# Substitutions in a nanobody directed at a Kribbella recombinase family protein

The target is a recombinase family protein from Kribbella, possibly a single domain of it. Its site is a largely helical surface where hydrophobic side chains lie among polar and charged ones.

Target sequence: MTGKAPAVAYVNANLLITESEVTRVRESMARFADEWGYDLDRVHVEDRTSGRSAFNAMVTQLTAEDITTVLVPSLHHFAGIGHPVEVKNHLQLLTAGRVIPTGTT

Starting nanobody (VHH): QVQLVETGGGLVQPGGSLRLSCTASGFTSDIASYTWYRQAPGKQRELVAVIKVINDKTNYTDSVRGRFTISRDNTKNMVYLQMNSLKPEDTAVYYCNVNLGSSWGQGTQVTVSS

Structure prediction before any mutation:
Amino acid sequence: MTGKAPAVAYVNANLLITESEVTRVRESMARFADEWGYDLDRVHVEDRTSGRSAFNAMVTQLTAEDITTVLVPSLHHFAGIGHPVEVKNHLQLLTAGRVIPTGTT
Amino acid sequence: QVQLVETGGGLVQPGGSLRLSCTASGFTSDIASYTWYRQAPGKQRELVAVIKVINDKTNYTDSVRGRFTISRDNTKNMVYLQMNSLKPEDTAVYYCNVNLGSSWGQGTQVTVSS
Repeated sequence: MTGKAPAVAYVNANLLITESEVTRVRESMARFADEWGYDLDRVHVEDRTSGRSAFNAMVTQLTAEDITTVLVPSLHHFAGIGHPVEVKNHLQLLTAGRVIPTGTT
Repeated sequence: QVQLVETGGGLVQPGGSLRLSCTASGFTSDIASYTWYRQAPGKQRELVAVIKVINDKTNYTDSVRGRFTISRDNTKNMVYLQMNSLKPEDTAVYYCNVNLGSSWGQGTQVTVSS
């Protein structure tokens, strides 16, 4: 906890078939955060009913709390927001930080 | 809902300057960041400059760094983009945005041509 950099995560559950897959992705991201020294504050999950409100909440948190690290399973999770590489670039400019794809394992 | 109105665009020669303004109105209490985007014909809208409300920290895309300056007046819910040393590749419709959100104004056209 002490010395860990704060981070948030974004997951587009619409890309995942089952609730067990969503759980596995969330657990994988938590393990990634622990392994690489991030204090993962919140996982923002977009689902069928949320439109882009989870993404909007993440942006609000990033700017209000001056958090510079965003974890995502892969950039394709941004496809509901815009072109994945451009969404990454915009988030990196907003935060002056990094968007890190954690991969699925 | 936030309403966004962009002004200050125009036709300018290469090397010239323009100052864009954006007024935010409506539900403005939750604004945490202001951004300027631009969209050239046939291209996707790209973020150009950002300012965070909490600490006034700014950032810029590489193509405008050192030439453009974002600033704001928190007493008027206004944000500005000072554009210096303009180039033809800066030609675009410029939009402001709040919180990387999905609400957009009509934008303001900037045309840089000799």

All structures, and all gains or losses in binding, are computed rather than measured. Numbering is sequential along each chain, not by an antibody scheme. Each mutant is built on and compared with the template, the best design so far.

## CDR loops and the target helices

G101W replaces a CDR3 glycine that grazes target R52. Next to the template, the mutant is predicted to bind worse. The tryptophan packs on target N56, but binder L100 loses target L94, suggesting that the added bulk displaces its neighbor.

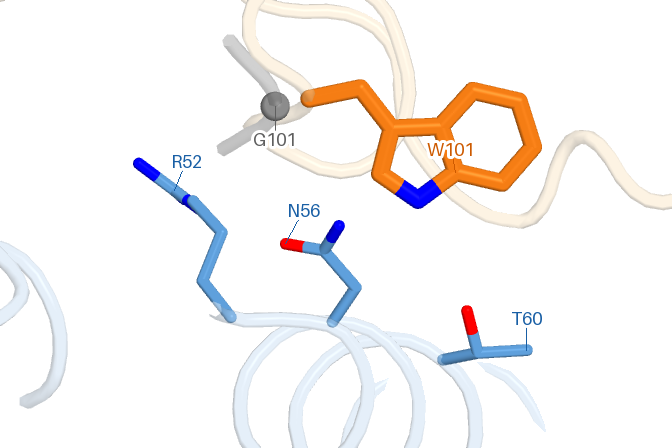
G101W near target R52, N56 and T60, with the old side chain gray, the new one orange and target residues blue. Dashes in these pictures mark polar contacts in a single prediction; the text follows the consensus of the predictions, so the two can differ.

N55P alters a CDR2 asparagine in marginal contact with target D66. The predicted effect on binding is negative. No reliable pose emerges, possibly because proline restricts the loop's backbone.

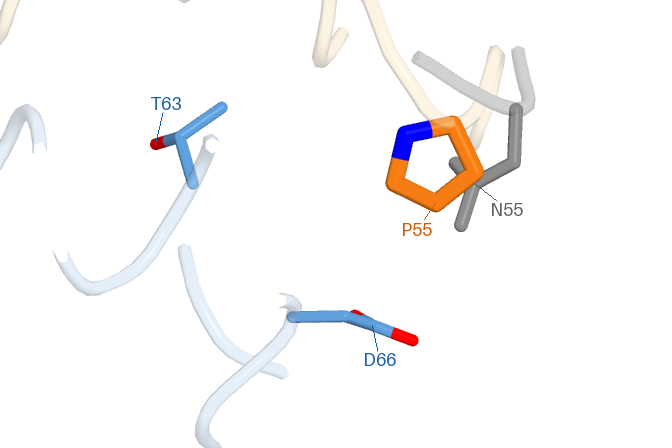
N55P beside target T63 and D66.

V50L lengthens a CDR2 side chain that rests on target L94. In the model, this mutant performs far worse than the template. It cannot be placed with confidence, which may mean there is little spare room here.

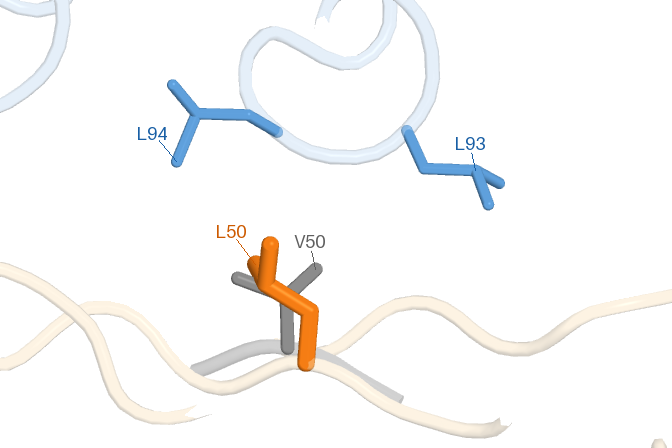
V50L with target L93 and L94.

N59V/S102G changes a CDR2 asparagine that packs on target L93 and hydrogen-bonds to its backbone, and a CDR3 serine lying against target R52. Predicted binding is far weaker than the template's. The pose is uncertain. Valine's side chain cannot supply that hydrogen bond, but neither substitution is tested alone.

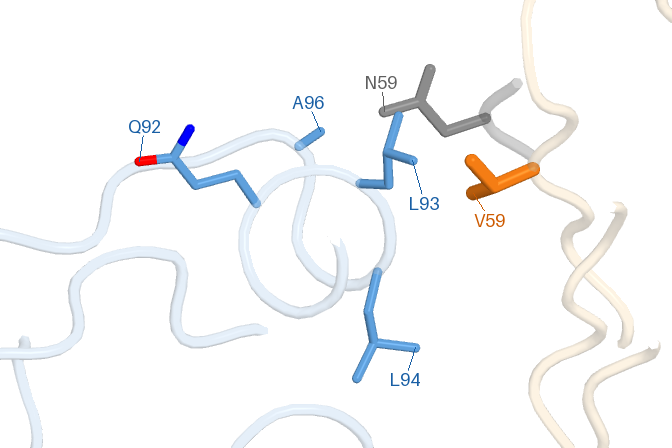
N59V among target Q92, L93, L94 and A96.

L100F replaces a CDR3 leucine that contacts target V59 and L94 and makes a backbone hydrogen bond to target R52. The computed outlook is positive, and the mutant becomes the template. Phenylalanine keeps these contacts and adds target F55, H90 and L91, probably filling the hydrophobic space between the helices more completely. Binder T35 and L47 gain packing on target H90 and N89 respectively, and binder R45 forms a salt bridge with target E86, while binder Y37 loses its packing on H90.

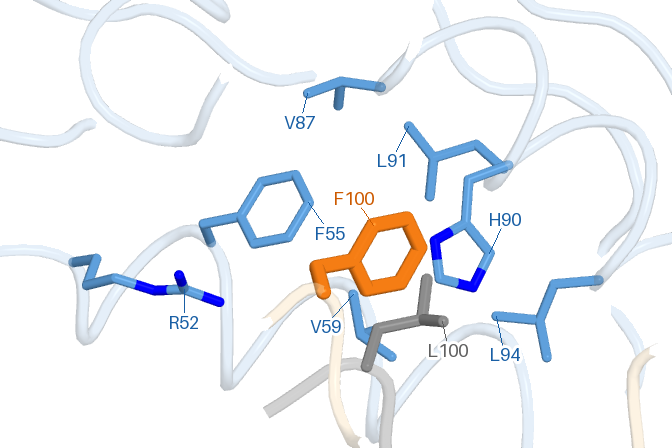
L100F among target R52, F55, V59, H90, L91 and L94.

## CDR1 and CDR2 near target H90, L94 and A64

T35Q changes a CDR1 threonine that packs against and hydrogen-bonds to target H90. The mutant is expected to perform far worse than the template. No dependable pose is found; glutamine may be too long for a close contact that suits threonine.

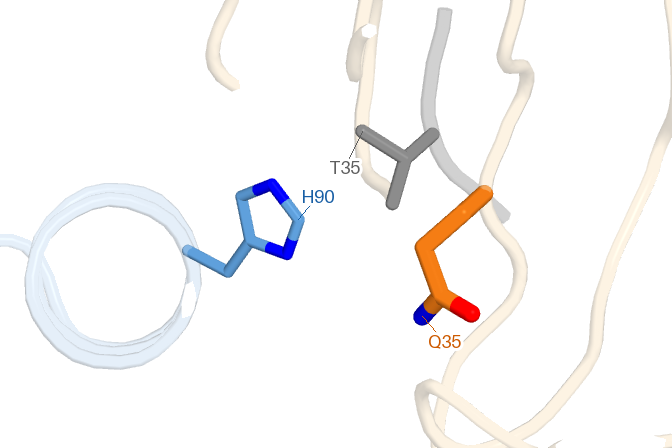
T35Q next to target H90.

I54Y/N55H alters adjacent CDR2 residues: the isoleucine lies on target T63 and A64, and the asparagine brushes target T63 and D66. Mutant and template are predicted to bind about equally well, so the template stays. Tyrosine keeps the isoleucine's partners, and histidine only skims D66. New packing by binder K57 on D66 and binder T61 on target L93 may offset the loss of binder R45's salt bridge.

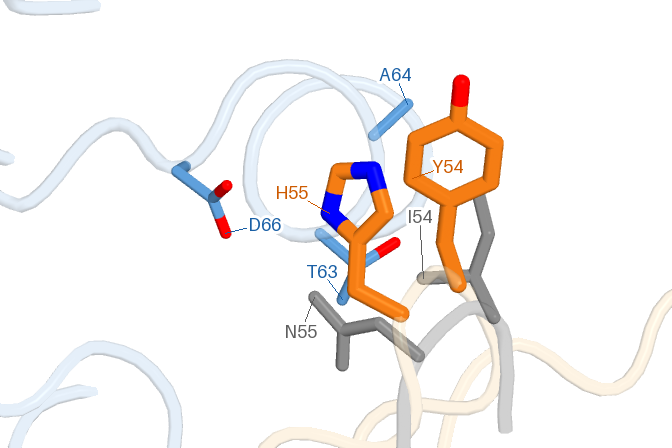
I54Y/N55H with target T63, A64 and D66.

V50Y puts an aromatic ring where valine sits against target L93 and L94. The predicted effect is strongly negative. As with leucine, no reliable pose results, consistent with a space too tight for larger side chains.

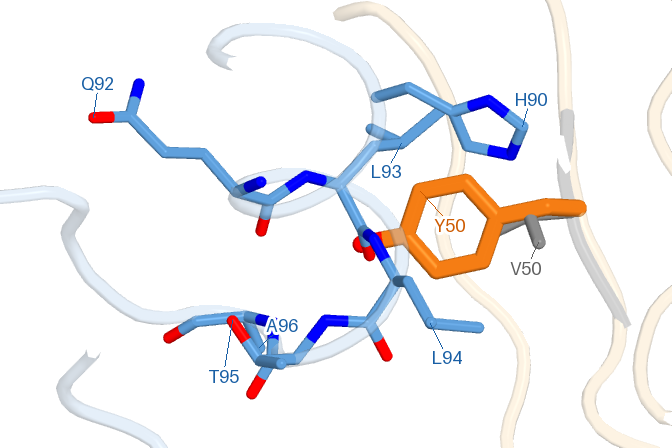
V50Y laid onto the earlier design's pose, near target H90, L93 and L94.

I54Y alone replaces the isoleucine touching target T63 and A64. Its modelled performance is on par with the template, and it is not carried forward. Tyrosine packs only on A64, while binder Y37 regains target H90. The ring appears to add little.

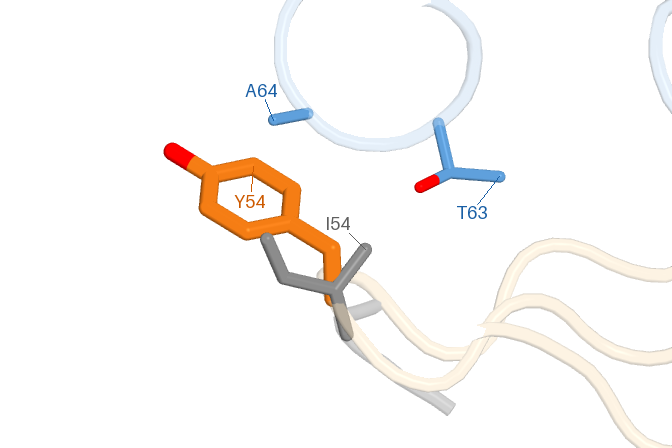
I54Y beside target T63 and A64.

## The hydrophobic patch and target D66

I54M/F100W changes that same isoleucine and the phenylalanine set among target F55, V59, H90, L91 and L94. The mutant is predicted to bind far worse than the template. Its placement is unresolved. Tryptophan may overfill the patch, although a contribution from methionine cannot be excluded.

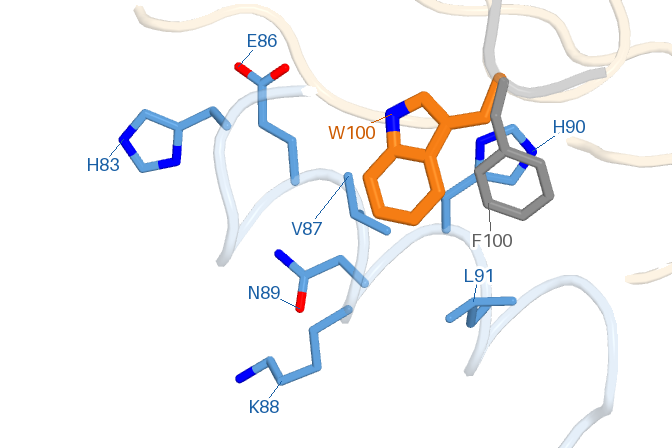
F100W laid onto the earlier design's pose, near target E86, V87, H90 and L91.

K52R exchanges a CDR2 lysine that forms a salt bridge with target D66 and packs on target T63 and L94. The computed outlook is favorable, making this the new template. Arginine retains the salt bridge and T63 contact, and trades packing on L94 for a hydrogen bond to its backbone. Its branched guanidinium group likely lets it engage the acid and the backbone together.

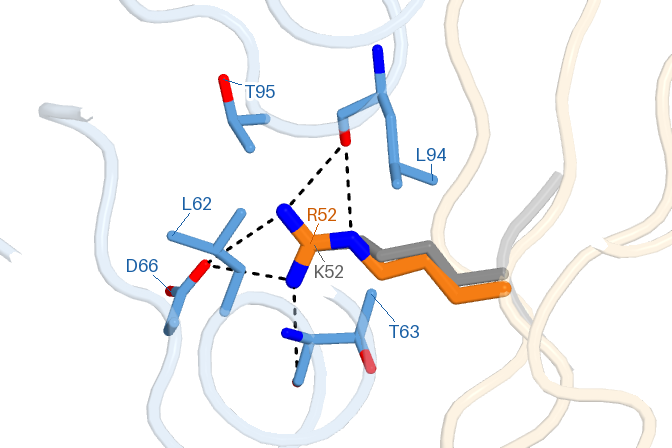
K52R with target T63, D66 and L94.

R52S shortens this binder arginine, which links target T63, D66 and L94. The mutant is expected to perform worse than the template. Serine scarcely reaches T63 and L94, and the salt bridge disappears. A new hydrogen bond from binder N55 to the T63 backbone apparently fails to compensate.

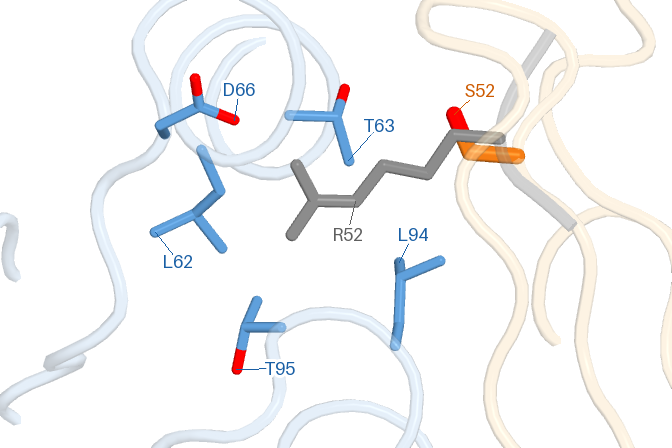
Binder R52S with target T63, D66 and L94.

F100I/G101W replaces the ring in the hydrophobic patch and the glycine that grazes target R52. Predicted binding falls below the template's. Isoleucine gains target I81 and V87 but loses V59 and L94, while tryptophan leans on target R52. Either substitution could be responsible, since G101W alone is also unfavorable.

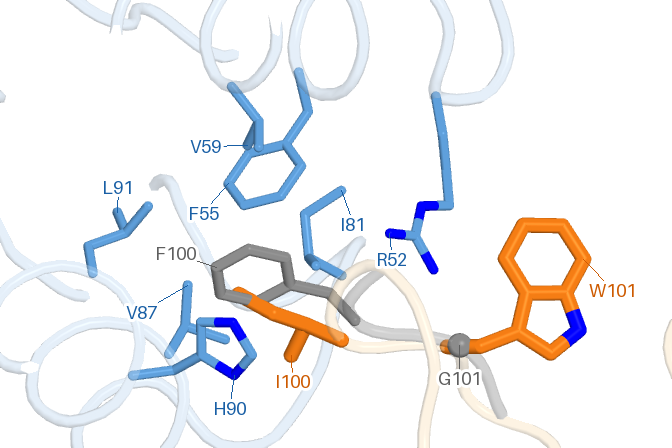
F100I/G101W among target R52, F55, V59, I81, V87 and H90.

## Target T63 and the neighboring surface

A32V/S102T changes a CDR1 alanine and a CDR3 serine, neither in steady contact with the target in this template. The predicted effect is positive, and both are carried forward. Valine packs on target T63, while threonine lightly touches target I81. Binder T61 gains target L93, and binder F100 gains target V87. Valine's added packing is a plausible cause, but its effect is not isolated.

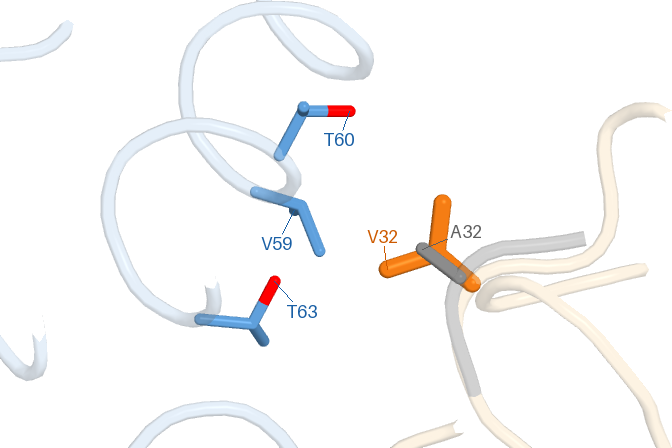
A32V near target V59, T60 and T63.

V32Q/F100H puts polar residues in place of the valine on target T63 and the phenylalanine in the patch. In the model, the mutant performs worse than the template. Glutamine packs on target V59 and hydrogen-bonds to target T60 and the N56 backbone. Histidine contacts target E86, V87 and H90 but loses F55, V59, L91 and L94, and binder T35 and Y37 lose their hydrogen bonds to H90. These losses probably outweigh the new bonds, though the two substitutions cannot be separated.

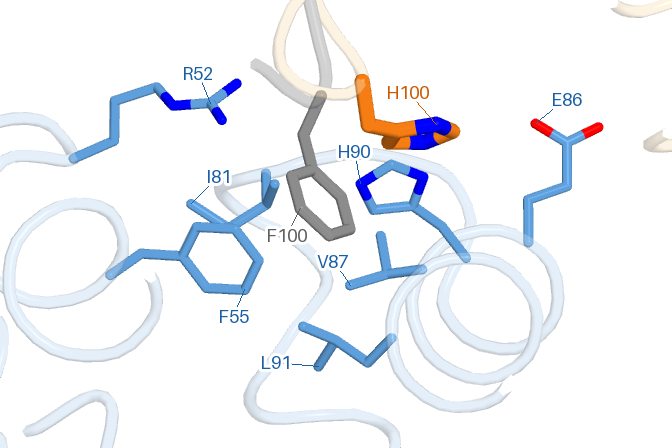
F100H among target F55, E86, V87, H90 and L91.

R52F replaces the binder arginine, which now bonds to the backbones of target T63 and L94 while pairing with target D66. The computed outlook is strongly negative. Phenylalanine settles on target V59 and L94 and the pose shifts, separating binder V32, V50 and I54 from target T63, L94 and A64 respectively. Binder V32 and Y37 find new contacts, but these seem unable to replace the arginine's polar interactions.

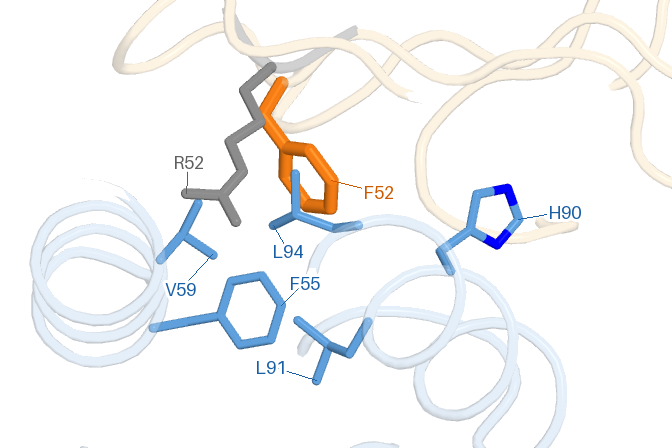
Binder R52F near target F55, V59 and L94, with the old binder laid onto the new pose.

F100L restores leucine where phenylalanine contacts target F55, V59, V87, H90, L91 and L94. Next to the template, the mutant is predicted to bind worse. Leucine keeps the backbone hydrogen bond to target R52 but misses V59, L91 and L94, and binder V32, T35 and T61 also lose interactions. The ring thus appears both to fill the patch and to steady the wider interface.

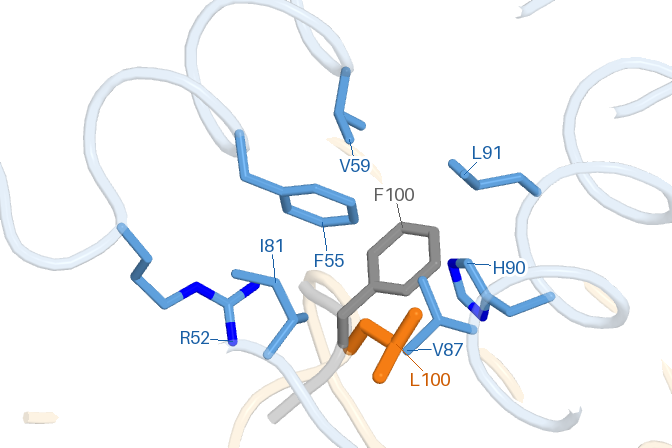
F100L among target R52, F55, V59, V87, H90 and L91.

## The whole interface

The best design carries A32V/K52R/L100F/S102T. It is predicted to bind far better than the starting nanobody, with a confidently modelled interface.

Final sequence: QVQLVETGGGLVQPGGSLRLSCTASGFTSDIVSYTWYRQAPGKQRELVAVIRVINDKTNYTDSVRGRFTISRDNTKNMVYLQMNSLKPEDTAVYYCNVNFGTSWGQGTQVTVSS

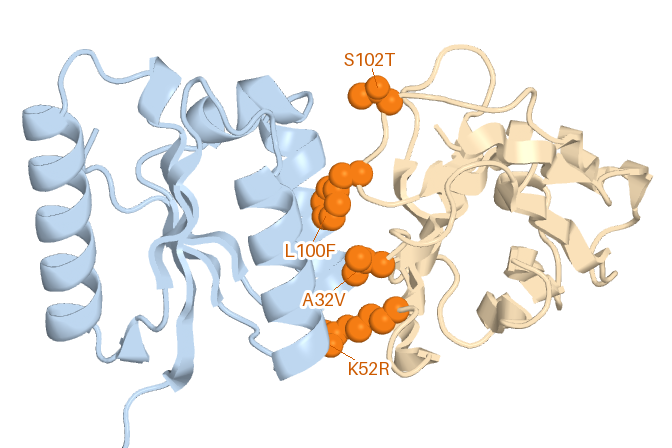
The final complex, with the target pale blue, the binder pale orange and side chains that differ from the start as orange spheres.

The predictions favor two main anchors on the binder: phenylalanine at 100, covering the hydrophobic patch between the target helices, and arginine at 52, reaching target D66 and the nearby backbone. Compact binder residues support them, with T35 on target H90 and V50 on target L93 and L94, and V32 and T102 are favored as a pair. The best design also keeps binder K57 paired with target D66, and binder L47 and N59 against target L93. Binder position 54 accepts either isoleucine or tyrosine.

The predictions argue against larger side chains at binder 35 and 50, short or aromatic ones at 52, proline at 55, leucine at 100 and tryptophan at 101. Isoleucine, histidine and tryptophan at 100, like N59V and S102G, are disfavored only on the evidence of double mutants.